User: A tyrosine on one helix of my target, a DUF4296 domain-containing protein, touches both helices of a 64-residue minibinder.

The target sequence is: MQIYKWFFLLITFIGLCACIRPKERKPANLIEPLKMTQILTDLQLADAYVAIQKSESKDIKQLSTHLQDSLFKKHQITRAQFETSMKWYAAHAEELDKIYDQVIQQLELMKEQNKTAIKHN

The starting binder is: QWPGGVSSDEATDLALRQLRESLARAKEIADRILPPDASAKERRDASALIGAVLINERIFGPGQ

In silico complex, binder last:
């Protein structure tokens, strides 16, 4: 019965965010939902890769940051642009839910592709 | 595909599990902190915010 500590910590975090009424103006360069889906899919894969490397090796801090920077560069966005877009989507739950559903679908397709389609040329 | 010999299948499986777990945990936390008569929109908004926090903490947080 010690879950109330985690409960209060999360309430404090959420309360701080909710007490601030940010003006969530739509950024001029908001990342569109399809591209955001692709970026988030790549981020989930990169994070999973780092987690696997952590269990087999140690010094992964630079690896994680390097992969994230390479990923943002690949998609021709900045970390700041991603963070601003993510804040906007977090305030628009229906859009964010759709994006995460698409991320799951993309990961499921990649999993199916690993089983049935061996080549990717 | 991934440097260091990590298979695409292994990384994909873990990514799916971690994402689903984070989203499920976000919904569980939202259900615990919101009143029972909270609207579906309020639950969705809280779950989305908590989910974003949990996922961002996992990917970008100090758990380096």
């Amino acid at each position: 019965m010690q879950i109330y500590k985690w409960f209060f910590l999360l309430i404090t975090f959420i309360g701080l965010c909710a007490c601030i009424r940010p003006k969530e103006r739509k950024p001029a360069n908001l990342i569109e939902p399809l591209k955001m889906t692709q970026i988030l899919t790549d981020l989930q894969l990169a994070d999973a890769y780092v987690a696997i490397q952590k269990s087999e090796s140690k010094d992964i801090k630079q690896l994680s940051t390097h992969l994230q920077d390479s990923l943002f560069k690949k998609h021709q966005i900045t970390r700041a642009q991603f963070e601003t877009s993510m804040k906007w989507y977090a305030a628009h739950a229906e859009e964010l839910d759709k994006i995460y559903d698409q991320v799951i679908q993309q990961l499921e397709l990649m999993k199916e592709q690993n089983k049935t389609a061996i080549k990717h040329n | 595909q991934w440097p260091g010999g990590v298979s695409s299948d292994e990384a994909t499986d873990l990514a799916l599990r971690q994402l689903r777990e984070s989203l499920a945990r976000a919904k569980e936390i939202a259900d615990r902190i919101l009143p029972p008569d909270a609207s579906a929109k309020e639950r969705r908004d809280a779950s989305a915010l908590i989910g974003a926090v949990l996922i961002n903490e996992r990917i970008f947080g100090p758990g380096q």

How do they fit together?

Model: That tyrosine is target Tyr100, which meets binder Leu19, Leu23 and Ile55. The binder's first helix also lies against target Gln44, Ile104 and Leu107, its second reaches from target Ala93 to Asp47, and its opening loop covers target Tyr49. All structures here are generated by a model, and all binding effects are predicted by scoring them rather than measured.

User: With the starting binder as the reference, what does P3K/A52I do?

Model: It is predicted to impair binding. In the opening loop, binder Pro3 rests on target Tyr49 and hydrogen-bonds to it through the backbone, whereas lysine finds no lasting partner. On the second helix, Ile52 packs against target Met86 and Leu96, which alanine only grazes. The loss at the loop may outweigh that gain, but the replacements are not separated.

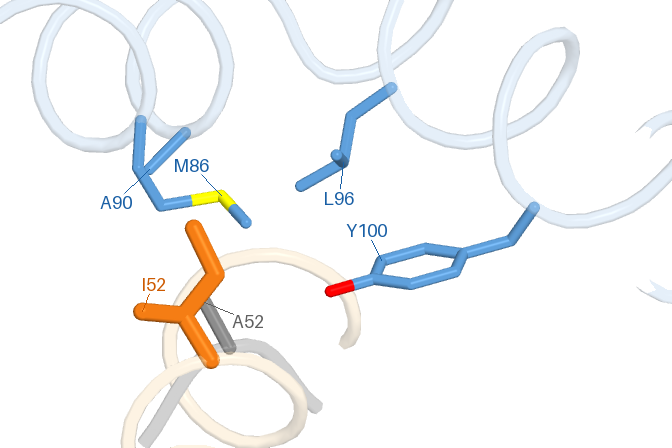
A52I is shown near target Met86, Ala90, Leu96 and Tyr100, with the old side chain gray, the new one orange and target residues blue. Only one of the repeated predictions is pictured each time, with dashes for its possible hydrogen bonds; the text goes by what most predictions agree on, which may be fewer bonds.

User: What about W2Y/A15Q?

Model: This candidate is far inferior by the score. In the reference, binder Trp2 covers target Leu45, Ala46 and Tyr49, while Ala15 on the first helix nestles against target Gln44, Leu45 and Leu107. The candidate cannot be placed reliably, so crowding by glutamine and poorer coverage by the smaller ring are only possible explanations.

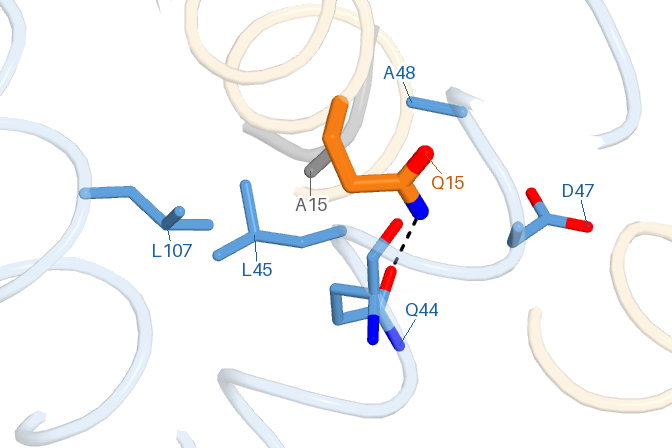
A15Q is shown among target Gln44, Leu45, Asp47, Ala48 and Leu107.

User: How does R44F fare?

Model: It is predicted to improve binding and becomes the reference. Arg44, on the binder's second helix, only brushes target Ala93 and Asp97. Phenylalanine settles against both and against target Glu94. Although the patch is acidic, its carbon surfaces apparently suit a flat ring better than a flexible, positive side chain.

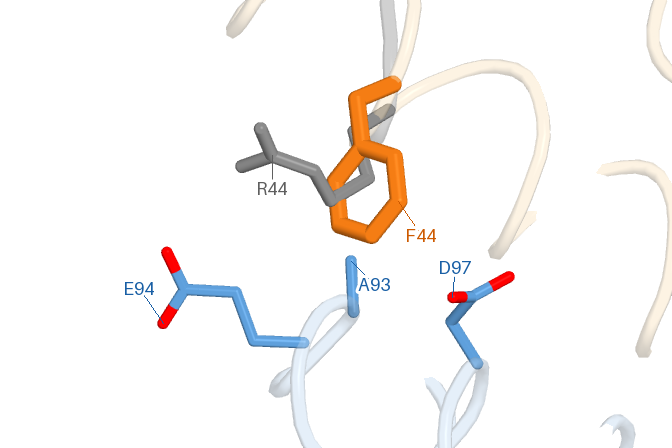
R44F is shown beside target Ala93, Glu94 and Asp97.

User: And R58L?

Model: The score rates it inferior to the reference. Binder Arg58, on the second helix, forms a hydrogen bond with target Gln44 and a salt bridge with Asp47. Leucine touches Asp47 but can make neither bond. Nearby, binder Ile59 loses its packing with target Asp47, and binder Phe60 with target Leu43, so the cost may extend beyond the replaced residue.

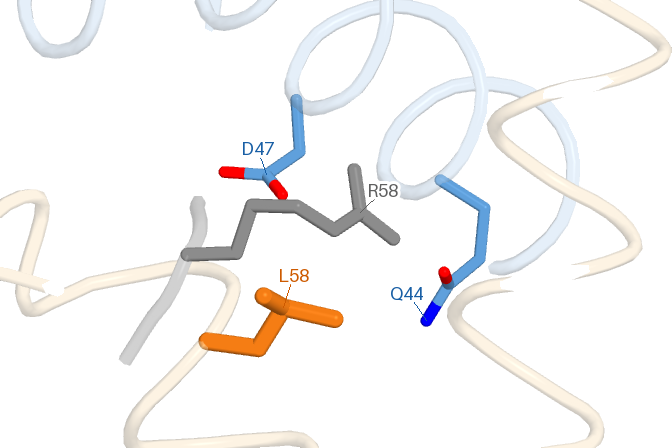
R58L is shown with target Gln44 and Asp47.

User: What happens with L19T/A52W?

Model: The pair is predicted to impair binding. Binder Leu19 fits among target Gln44, Tyr100, Val103 and Ile104. The shorter, polar threonine hydrogen-bonds to Gln44 and keeps Ile104, but gives up Tyr100 and Val103. Binder Trp52 presses on target Met86, Ala90, Leu96 and Tyr100, which alanine hardly reaches. Either the lost nonpolar packing or the added bulk could be responsible.

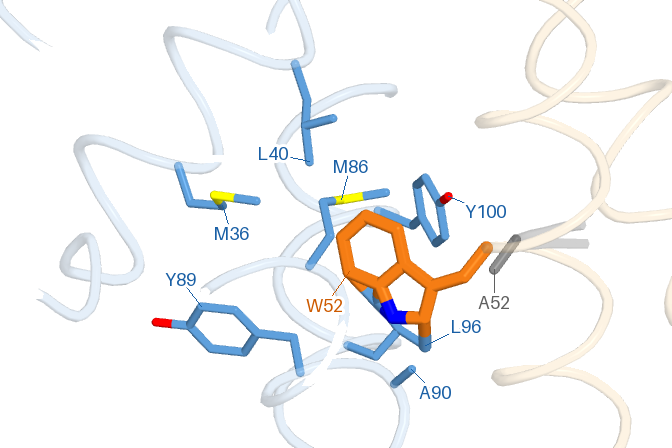
A52W is shown with surrounding target residues, including Met86, Ala90, Leu96 and Tyr100.

User: How does P3Y/F44Y compare?

Model: It is inferior by the score. Binder Tyr44 keeps phenylalanine's contacts and adds a hydrogen bond to target Asp97. Binder Tyr3, however, loses proline's hold on target Tyr49, while binder Trp2 comes away from target Ala46 and Tyr49, and binder Val6 from target Ile52. The loop seems the likelier cause, perhaps because proline's rigidity positions its neighbours.

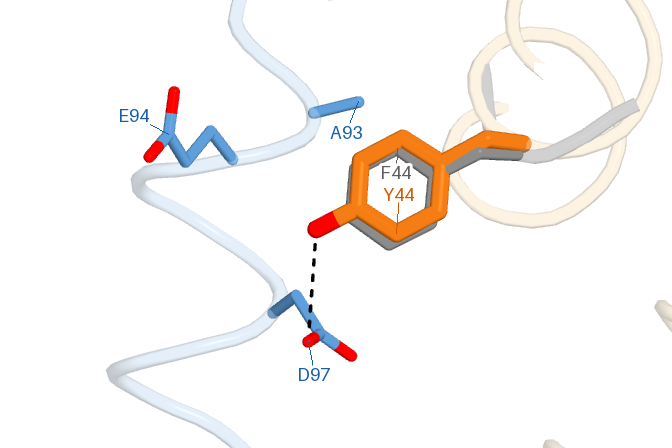
F44Y is shown next to target Ala93, Glu94 and Asp97.

User: What does F44N do?

Model: This replacement is predicted to impair binding. The binder's ring lies across target Ala93, Glu94 and Asp97, whereas the small, polar asparagine makes no persistent contact. Taken with arginine's showing, this suggests that the patch rewards a broad packing surface.

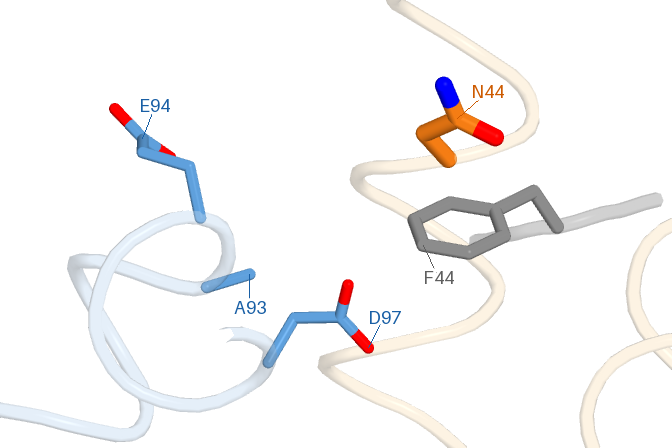
F44N is shown near target Ala93, Glu94 and Asp97.

User: And T12N/R20K?

Model: Predicted binding is essentially unchanged, so the reference stays. On the binder's first helix, Thr12 touches target Leu107, Met110 and Lys111. Asparagine trades Met110 for target Leu45 and hydrogen-bonds to the Leu107 backbone. Binder Lys20 preserves arginine's contact with target Ile104 and its salt bridge to Glu108, as expected for another long, positive side chain.

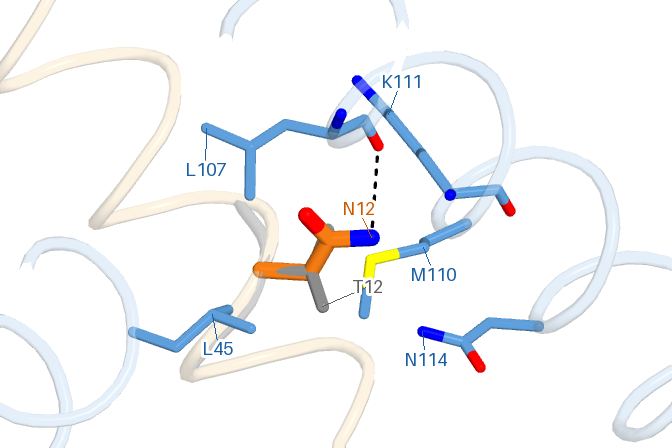
T12N is shown among target Leu45, Leu107, Met110, Lys111 and Asn114.

User: What is the result for L19Q/R58T?

Model: It is predicted to impair binding severely. No dependable arrangement of the complex emerges, so the new contacts are unknown. Glutamine puts a polar amide where binder Leu19 meets target Tyr100, Val103 and Ile104, and threonine lacks arginine's reach toward target Gln44 and Asp47. Their shares of the damage cannot be separated.

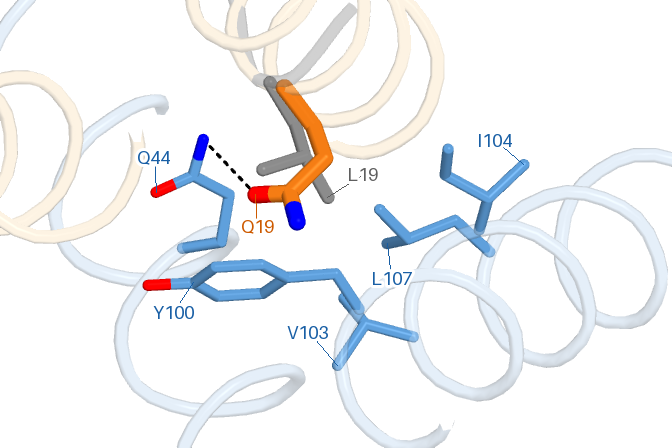
L19Q is shown with target Gln44, Tyr100, Val103, Ile104 and Leu107.

User: And L19M/R58Q, at the same positions?

Model: By the score, this candidate is inferior. Methionine retains leucine's target partners, and binder Gln58 hydrogen-bonds to target Gln44 and Asp47, without the salt bridge. As with R58L, binder Ile59 and Phe60 lose packing against target Asp47 and Leu43, respectively. That shared loss may matter, though methionine's different shape could contribute too.

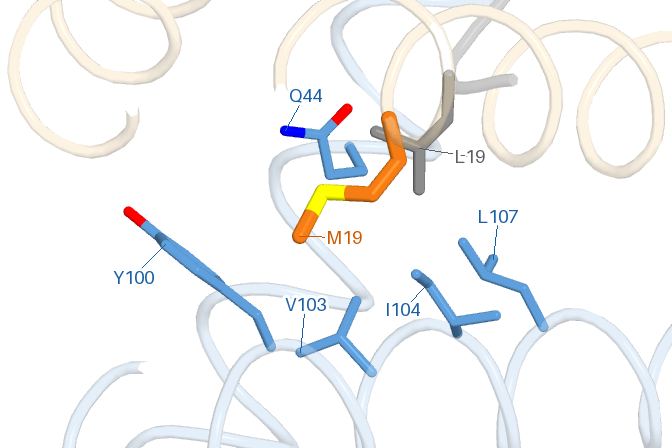
L19M is shown amid target Gln44, Tyr100, Val103, Ile104 and Leu107.

User: What about E10L/A48V?

Model: It is superior by the score, and both replacements enter the reference. On the binder's first helix, Leu10 touches target Ile52 just as glutamate does. On the second, Val48 keeps alanine's contact with target Ala93 and extends to Leu96, a nonpolar partner for its branched side chain. This pair alone cannot show which replacement matters.

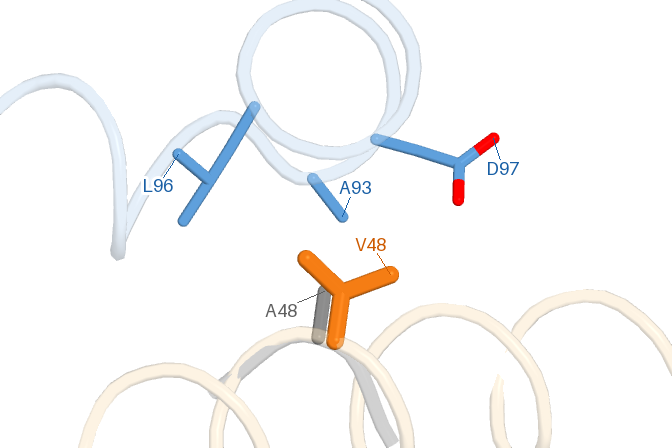
A48V is shown beside target Ala93, Leu96 and Asp97.

User: What happens on going back with L10E?

Model: The score is about level, and the reference keeps Leu10. Either side chain rests against target Ile52, glutamate presumably through its carbon stem. Since this reversal makes little difference, binder Val48 probably accounts for the preceding gain.

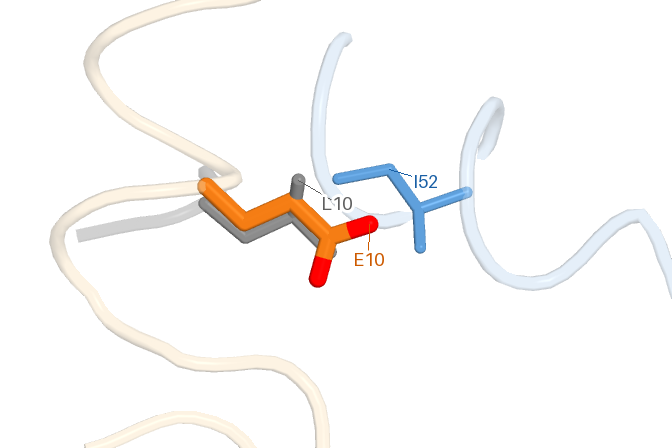
L10E is shown next to target Ile52.

User: How does L23P/F44Y fare?

Model: It is far inferior by the score. In the reference, binder Leu23 leans on target Tyr100 and binder Phe44 on target Ala93, Glu94 and Asp97, but this candidate has no trustworthy placement. Proline lacks the backbone hydrogen that a helix needs, so distortion of the first helix is a plausible cause. Tyrosine is not tested alone and cannot be cleared.

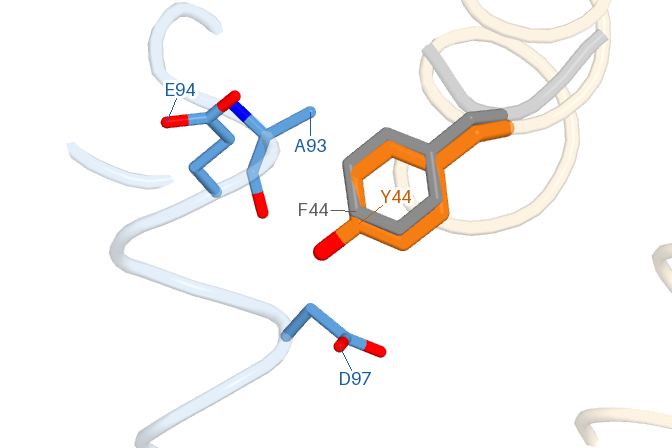
F44Y is shown near target Ala93, Glu94 and Asp97, with the candidate laid onto the earlier design's pose.

User: What does R58E do?

Model: It leaves predicted binding about the same, and the reference retains Arg58. Arginine's bonds to target Gln44 and Asp47 disappear, and glutamate sits close to the like charge of Asp47. The contacts do not explain this tolerance. It does suggest that losing the salt bridge is not enough to account for the other outcomes at this position.

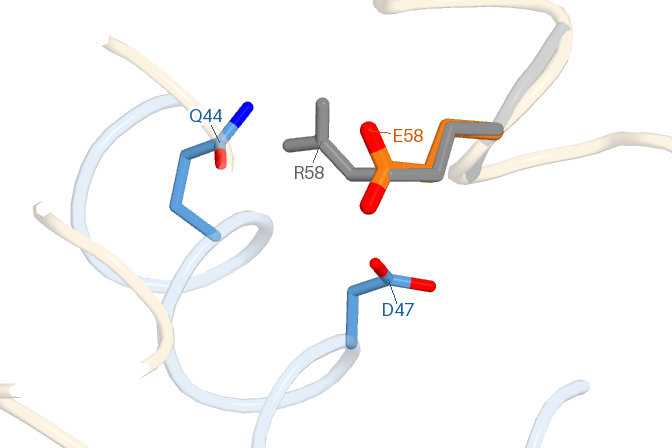
R58E is shown beside target Gln44 and Asp47.

User: And L49Y/G61N?

Model: Together they are predicted to improve binding, and both are carried forward. On the binder's second helix, Tyr49 sits against target Ala90, which leucine merely skims. In the closing loop, Gly61 grazes target Lys61, while asparagine has no stable partner. Binder Pro62 gains contact with target Ile60, and binder Phe60 loses target Leu43. The benefit could come from the ring, a shifted loop or both.

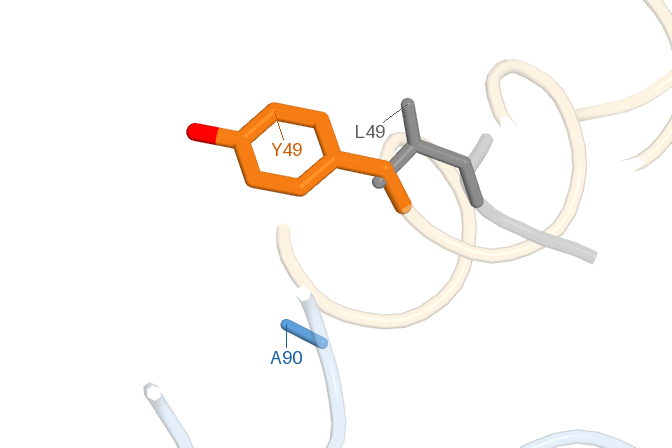
L49Y is shown with target Ala90.

User: How does V6I/D9Y compare?

Model: It roughly ties with the reference by the score and is not kept. Binder Asp9, on the first helix, touches target Asn114, and tyrosine adds target Lys111, Lys115 and Ile118. However, binder Ile6 abandons valine's contacts with target Tyr49 and Ile52, only brushing Ile118. Binder Pro3 also loses its hydrogen bond to target Tyr49, and binder Leu10 its contact with target Ile52. Gains and losses may cancel.

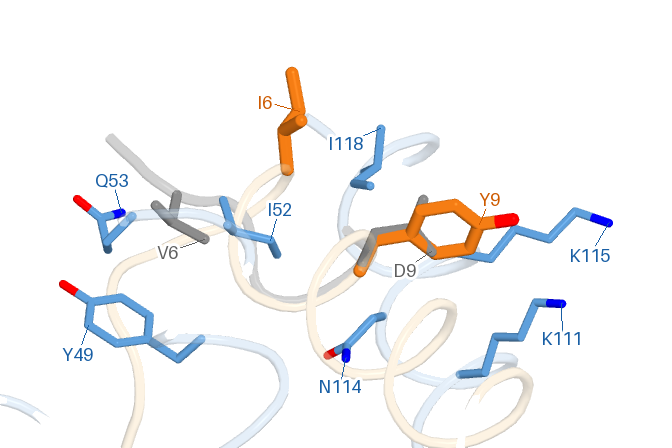
V6I/D9Y is shown with target residues including Tyr49, Ile52, Lys111, Asn114 and Ile118.

User: Which design is best overall, and what does this target want from a binder?

Model: The best carries E10L/R44F/A48V/L49Y/G61N and is far superior to the start by the score.

Its sequence is: QWPGGVSSDLATDLALRQLRESLARAKEIADRILPPDASAKERFDASVYIGAVLINERIFNPGQ

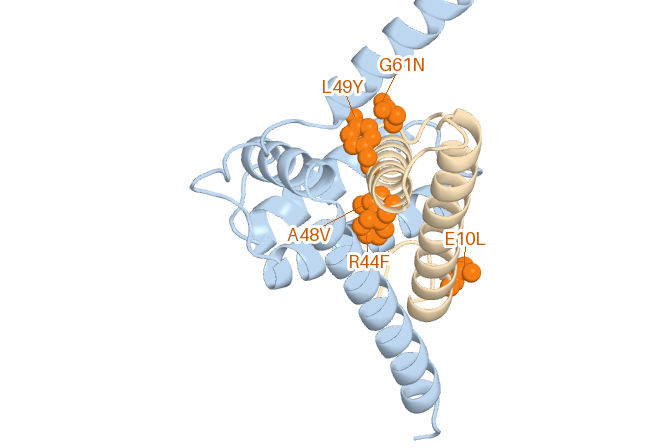
The whole final complex is shown with the target pale blue, the binder pale orange and side chains that differ from the start as orange spheres.

The predictions favor a first helix with a nonpolar face, where binder Ala15, Leu16, Leu19 and Leu23 meet the target surface around Gln44, Tyr100, Ile104 and Leu107. Alongside, binder Asp13 and Arg20 pair with target Lys111 and Glu108. Binder Trp2, Pro3 and Val6 gather around target Tyr49, while binder position 10 accepts leucine or glutamate.

On the second helix, they favor phenylalanine at position 44 against target Ala93, Glu94 and Asp97, and probably valine at 48 reaching target Leu96. Binder Tyr49 is supported only together with Asn61. Binder Ile59 and Phe60 add packing near target Asp47 and Gln68. At binder position 58, arginine and glutamate both fare better than leucine, yet Arg58 is not among the final modelled contacts, so its salt bridge appears dispensable.

The predictions argue against asparagine or arginine at binder position 44 and leucine at 58. With less certainty, because these replacements come in pairs, they also discourage replacing binder Trp2 or Pro3, enlarging Ala15 or Ala52, making position 19 polar, and putting proline within the first helix.